# Redesigning a minibinder for GDP-mannose pyrophosphatase

The target is GDP-mannose pyrophosphatase from Cytophagales.

Target sequence: MKDNQAKIIKEETVFDNHFKIKKATLQITNPNGEWSEEMERMNFERGDSVAAVIYIQDKDEYLFTRQFRYPTYQTDNGWILELVAGSVEEGEEPIETLKREIMEEAGFETDEPVHLSTFFVSPGGTSERIHLYLCNTSSDRQKEQGGGAEEENEHIELVFLSKEDVKRRLAAQEFNDAKTLIGLLQTIK

Starting binder: HSFDFDEDFDLSAYLTPKQRESLVEAAENDPEKIEELIEEAQRTGNDLLAQILPAVLLEAEERQQQ

This is the structural model for those sequences.
């Protein structure tokens, strides 16, 4: 009988300023049930994030952000459609962060967020998870114009797409950001 | 000069402003520490850190040339 097990022999914080980078010496059970040799692994421990599928019910539209993501330029045009998202701050609950980020980036008040899923963003490198929500709203609930960029946000565009266009783009594989694809696949019917 | 290299490589695609500033300041103060972390990230197979940290080091060098 084989059970997956791990034991942490040593863990140290090798960077600690607003976030942590940790290094661990550990062993795990191999597929044959024997313990591995000691190995080292690192964690970019930078906390969690939230993201929202925002559906504007009276318009039958979904809201996205579009911004230049340099790492995607070599394989794509660099401008990526994404969900409204943000980092969970210390002492904040994910829903508190989500409502704040939606107001700051998009200017909307929404219905109570509905949790869709929580998943690791890149488990080989970071413990960060994304808490993904559906947020229904209506066009008359936009209280600000959005794109309320402070210093670093001046290049973010809000994009509204009809449900029909979203379905077409999904079928054509035109969404290539993971959290965005997951959220749309969980909500579009 | 390298043609695969952009002096204004955009760390903001990977890091929040606080994360970026924290790492770049560390690289300005102790570049050898960041080089050690790069080597450790590569050796441990942490591809995320191995991608980010070299760009941090470059940005720190660029700041010191100004």
């Amino acid at each position: 009988m084989k059970d997956n097990q791990a034991k942490i022999i040593k863990e140290e914080t090798v960077f600690d300023n607003h976030f942590k980078i940790k290094k661990a010496t550990l062993q795990i059970t191999n597929p044959n049930g024997e313990w591995s040799e000691e190995m080292e692994r690192m964690n970019f421990e930078r906390g969690d994030s939230v993201a929202a599928v925002i559906y504007i019910q009276d318009k039958d539209e979904y809201l996205f952000t579009r911004q230049f993501r340099y790492p995607t330029y070599q394989t794509d045009n660099g401008w990526i459609l994404e969900l409204v998202a943000g980092s969970v701050e210390e002492g904040e609950e994910p829903i508190e962060t989500l409502k704040r980020e939606i107001m700051e980036e998009a200017g909307f008040e929404t219905d109570e967020p509905v949790h869709l899923s929580t998943f690791f963003v890149s488990p080989g490198g970071t413990s960060e998870r994304i808490h993904l929500y559906l947020c229904n709203t209506s066009s008359d609930r936009q209280k600000e114009q959005g794109g309320g960029a402070e210093e670093e946000n001046e290049h973010i565009e809000l994009v509204f797409l009809s449900k029909e266009d979203v379905k077409r783009r999904l079928a054509a594989q035109e969404f290539n950001d993971a959290k965005t694809l997951i959220g749309l696949l969980q909500t579009i019917k | 000069h390298s043609f695969d290299f952009d002096e204004d490589f955009d760390l903001s695609a990977y890091l929040t402003p606080k994360q970026r500033e924290s790492l770049v300041e560390a690289a300005e103060n102790d570049p050898e520490k960041i080089e050690e972390l790069i080597e450790e990230a590569q050796r441990t197979g942490n591809d995320l850190l191995a991608q980010i940290l070299p760009a941090v080091l470059l940005e720190a060098e660029e700041r010191q040339q100004q």

Every structure and binding effect described here comes from computation rather than experiment.

## Round 1: L15I+L49K

Binder loop residue L15 rested on target F44, and L49, in helix 3, lay against target I21, M42 and F44. The predicted effect was strongly negative. No reliable bound arrangement emerged, possibly because lysine brought charge into a hydrophobic patch.

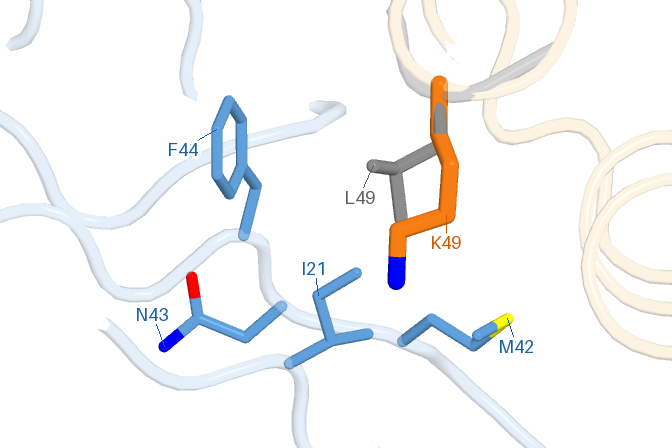
L49K on the earlier pose near I21, M42 and F44, with the old side chain gray, the new one orange and target residues blue. Dashes in these pictures mark polar contacts in a single prediction; only those that persist from model to model count as bonds in the text.

## Round 2: F9L+S12N

In the binder's opening loop, F9 touched target Y70, while S12 had no lasting partner. Predicted binding hardly moved. Neither replacement held a contact, suggesting that the aromatic pairing was dispensable.

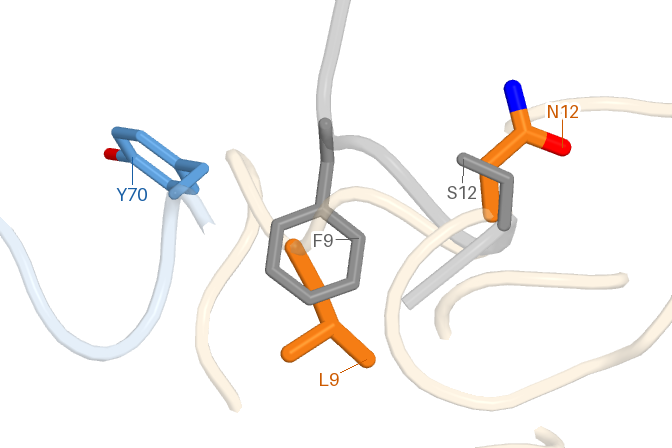
F9L+S12N, with target Y70.

## Round 3: Y14F+S22Y+L23R+L49I

Binder Y14 touched target P71 and made a backbone hydrogen bond to R46. In helix 1, S22 hydrogen-bonded to target N17 and L23 met F15 and F19, while L49 occupied its hydrophobic patch. The variant was a far poorer predicted binder. It found no convincing pose; added bulk, charge beside aromatic rings or isoleucine's different branching could each have contributed.

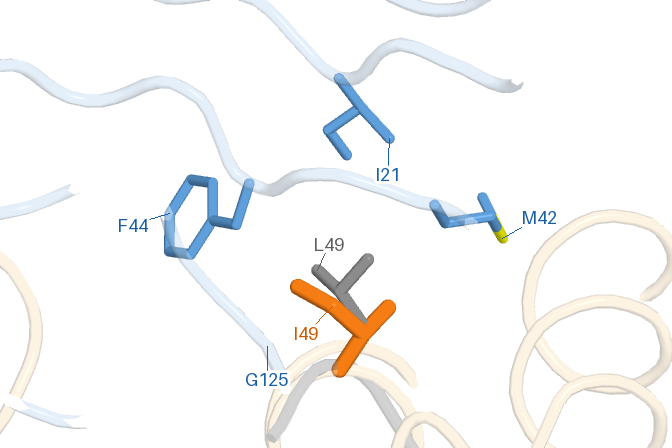
L49I on the earlier pose, near target I21, M42 and F44.

## Round 4: A26I+L49Q

Binder A26, in helix 1, sat against target F15, and L49 against I21, M42 and F44. By the model, this design was much less likely to bind. Its placement was uncertain, but crowding at F15 and a polar amide amid nonpolar groups were both plausible causes.

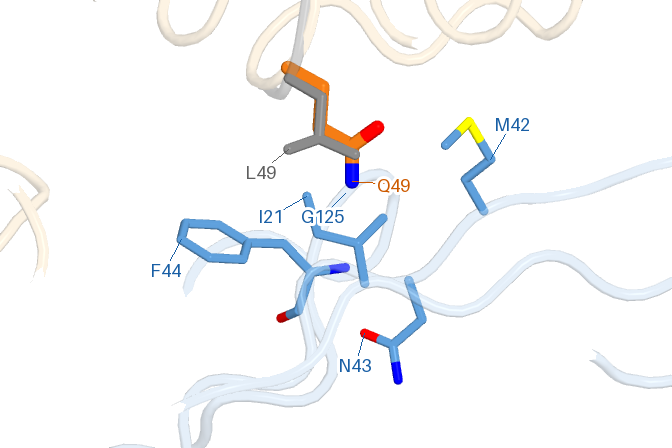
L49Q on the earlier pose, near target I21, M42 and F44.

## Round 5: L15F+N46D

Binder L15 contacted target F44, and loop residue N46 hydrogen-bonded to the backbone of target M42 and G125. The changes were expected to hurt badly. No dependable complex formed. Aspartate lacks asparagine's side-chain hydrogen-bond donor, which may have mattered, as may phenylalanine's bulk.

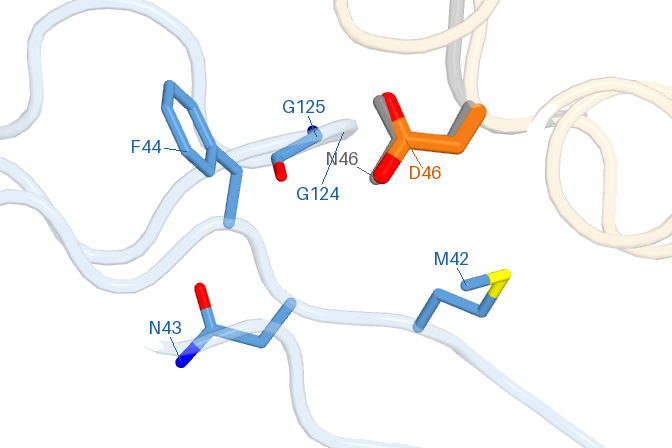
N46D, with target M42, N43 and G125.

## Round 6: L15I+L49R

These two binder leucines shared target F44, with L49 also reaching I21 and M42. The modelled interaction became far weaker. The pose was unresolved; burying arginine would be costly, although L15I could not be excluded as a cause.

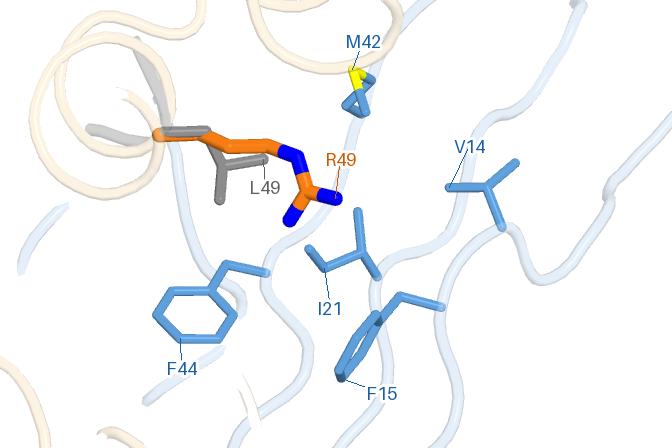
L49R on the earlier pose, near target I21, M42 and F44.

## Round 7: Y14Q+S22A

Binder Y14 engaged target R46 and P71, and S22 hydrogen-bonded to N17. The predicted effect was positive, and this became the best design so far. Q14 kept the backbone bond but lost P71, while A22 only grazed target F15, N17, H18 and F19. Alanine may have stabilized helix 1, though the contacts did not explain the gain.

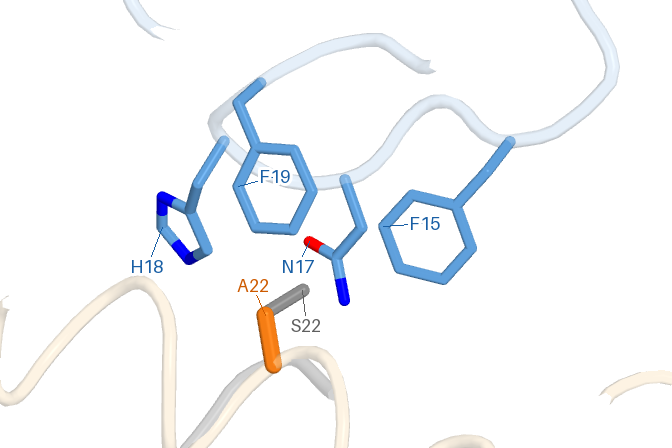
S22A, with target F15, N17, H18 and F19.

## Round 8: D8N+Q14Y+Q19M+E36K

Binder loop residue D8 touched target Y70, and Q14 made the backbone bond to R46. Q19, in helix 1, lay against target F19 and R46; E36, in helix 2, had no steady partner. The result was a better predicted binder, and all four changes were kept.

N8 and M19 retained their predecessors' partners, the restored Y14 brushed target F44 and R46, and K36 stayed free. Binder A13 and A26 lost touch with target P71 and F15, respectively. Methionine may have suited the F19 ring better than a polar amide, but it was never tested alone.

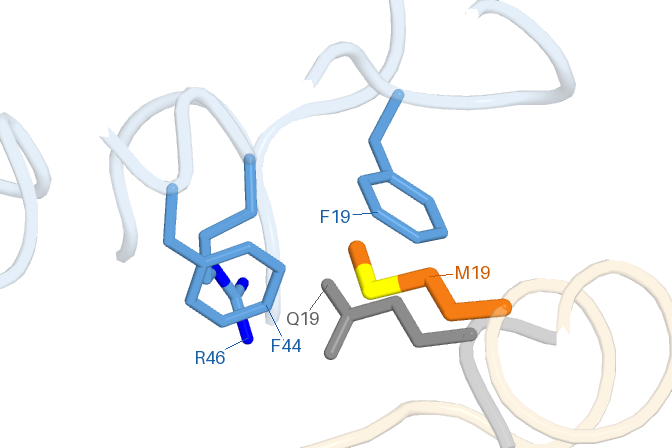
Q19M, with target F19, F44 and R46.

## Round 9: M19E+L37E

Binder M19 lay on target F19 and R46, and L37, in helix 2, covered target V14. The design was far less likely to bind, by the model. No trustworthy pose remained, suggesting that any attraction to R46 failed to repay the lost nonpolar packing.

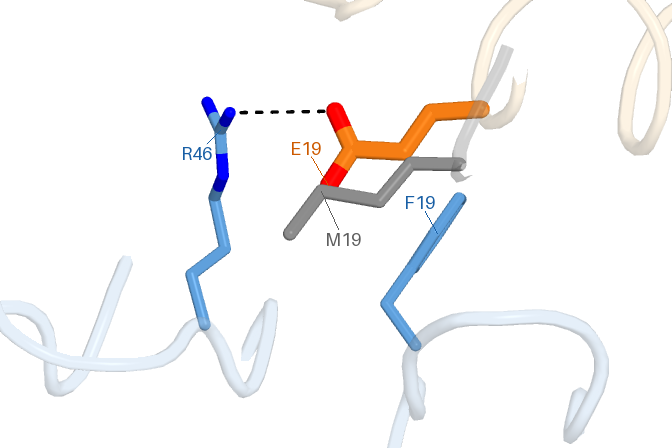
M19E, with target F19 and R46.

## Round 10: R43Q+L49M

Binder R43, in helix 2, formed a salt bridge with target E40 while sitting near the like-charged K23; L49 touched target I21, M42 and F44. The predicted effect was large and negative. Q43 held no contact, and M49 kept I21 and F44 but lost M42. Either the missing salt bridge or the altered packing could have been responsible.

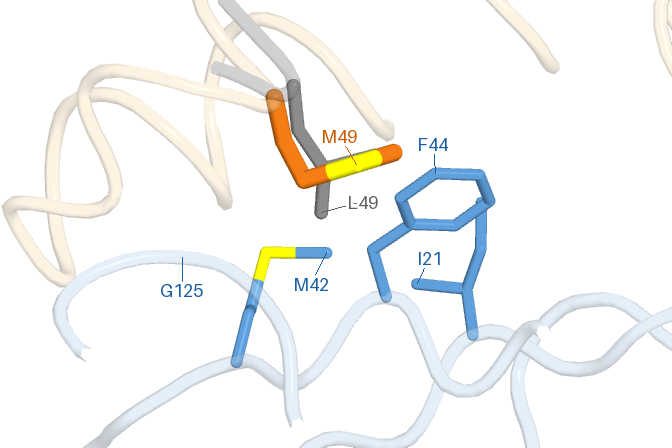
L49M, with target I21, M42 and F44.

## Round 11: S2K+V56G

Neither binder S2, near the N-terminus, nor V56, in helix 3, had a steady target contact. The modelled interaction grew stronger, and both changes were carried forward. The new residues made no lasting contact either, but binder L15 gained target F19, M19 and A22 gained H18, and L23 lost F15. The benefit may have come indirectly, through a small shift in seating.

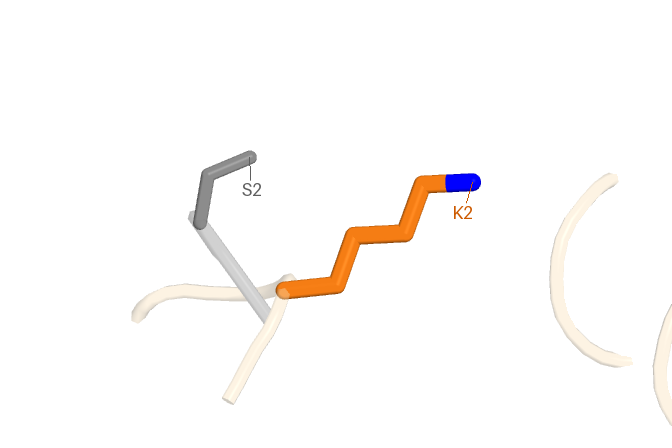
S2K, with no target residue close enough to draw.

## Round 12: K18R+E61R

Binder K18, in helix 1, leaned on target H18, while E61, in helix 3, had no partner. Predicted binding was essentially level, so neither change was adopted. R18 kept the contact and R61 made none, consistent with either long, basic side chain serving at 18.

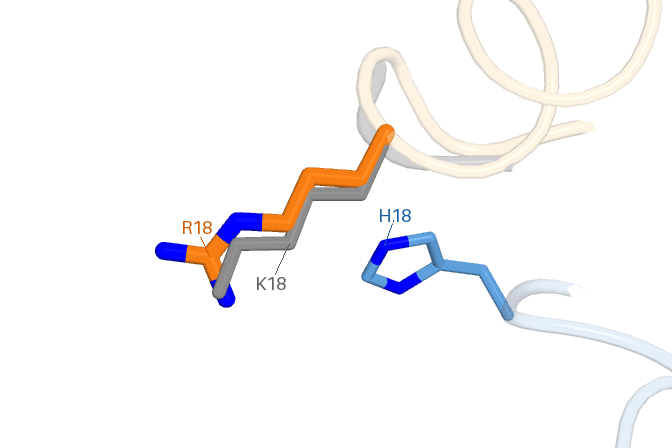
K18R beside target H18.

## Round 13: K18R+Q42A

The change at binder K18, beside target H18, was paired with one at Q42, an unengaged helix 2 residue. They were expected neither to help nor to hurt, and were dropped. R18 again touched H18 and A42 stayed free, leaving the interface much the same.

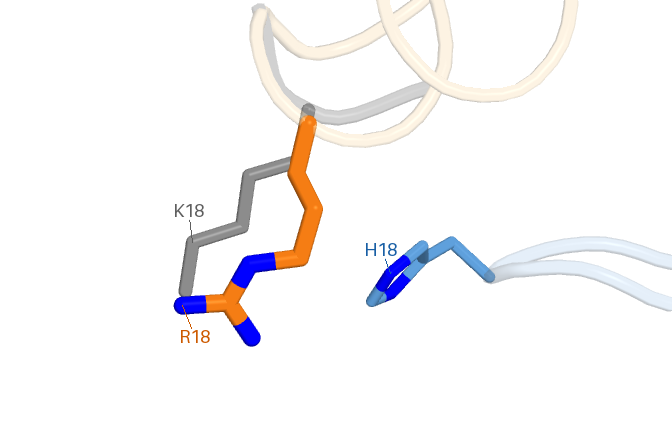
Target H18 and the binder's K18R change.

## Round 14: E40W+L48N+L49T+L53Q

Binder E40, in helix 2, formed a salt bridge with target K23 and touched M42, near the target's own E40. In helix 3, L48 met target F44, G125 and T126, L49 met I21, M42 and F44, and L53 met I21. This was a much poorer predicted binder. It had no credible pose, probably because the changes stripped away both a salt bridge and much of the hydrophobic face.

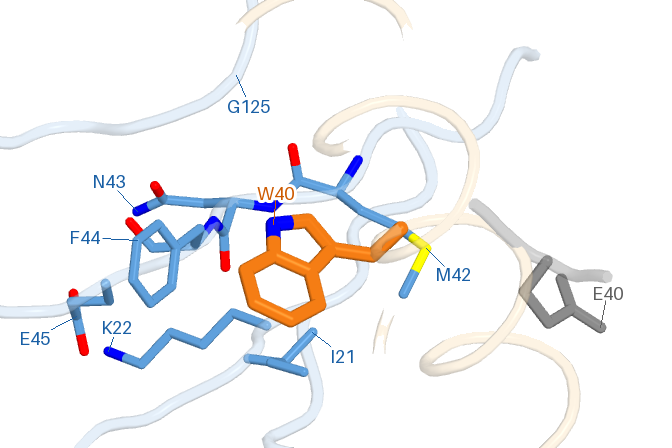
E40W on the earlier pose, with target I21, M42 and F44 among the residues drawn.

## Round 15: D4K+P54K

Binder D4, in the opening loop, and P54, in helix 3, had no regular target partners. The predicted effect was negligible, and the changes were not kept. Neither lysine engaged the target. Binder Y14 gained target F44 as L49 lost it, and the two E40 residues separated, shifts that may have balanced out.

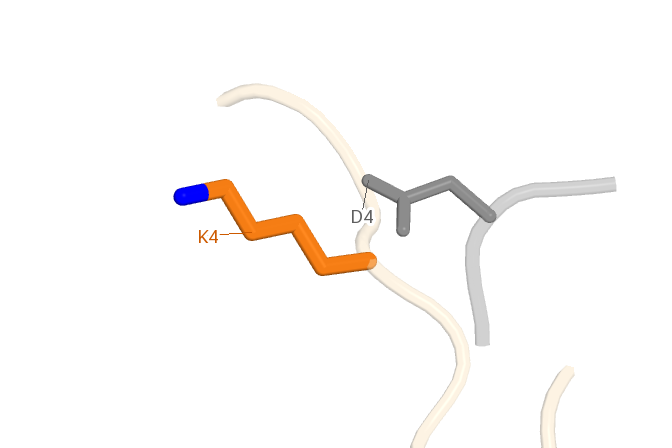
D4K with the old binder laid onto the new pose and no target residue close enough to draw.

## The final design

The best design came from round 11 and carried S2K+D8N+Q19M+S22A+E36K+V56G. It was a far better predicted binder than the start, with a confidently modelled interface.

Final binder: HKFDFDENFDLSAYLTPKMREALVEAAENDPEKIEKLIEEAQRTGNDLLAQILPAGLLEAEERQQQ

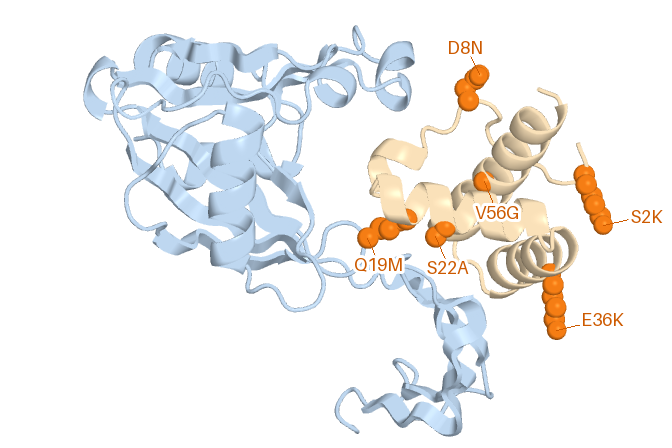
The final complex, with the target pale blue, the binder pale orange and side chains that differ from the start as orange spheres.

## What the target wants

The predictions favored hydrophobic cover for target I21, M42 and F44, supplied by binder L48, L49, I52 and L53. Every variant replacing L49 lost heavily, even with isoleucine or methionine, although each carried other changes. They also favored nonpolar L15, M19 and L23 around target F19, L37 on V14, and small alanines at binder 22 and 26.

The favored designs kept polar anchors too: binder N46 on the backbone of target M42 and G125, binder E40 paired with target K23, and binder R43 with target E40. Binder 14 reached target R46 through the backbone with either tyrosine or glutamine, and 18 accepted lysine or arginine.

Added charge was tolerated at binder positions away from the target. The predictions argued against charged or polar replacements on the hydrophobic face, and against combinations that disturbed the polar anchors.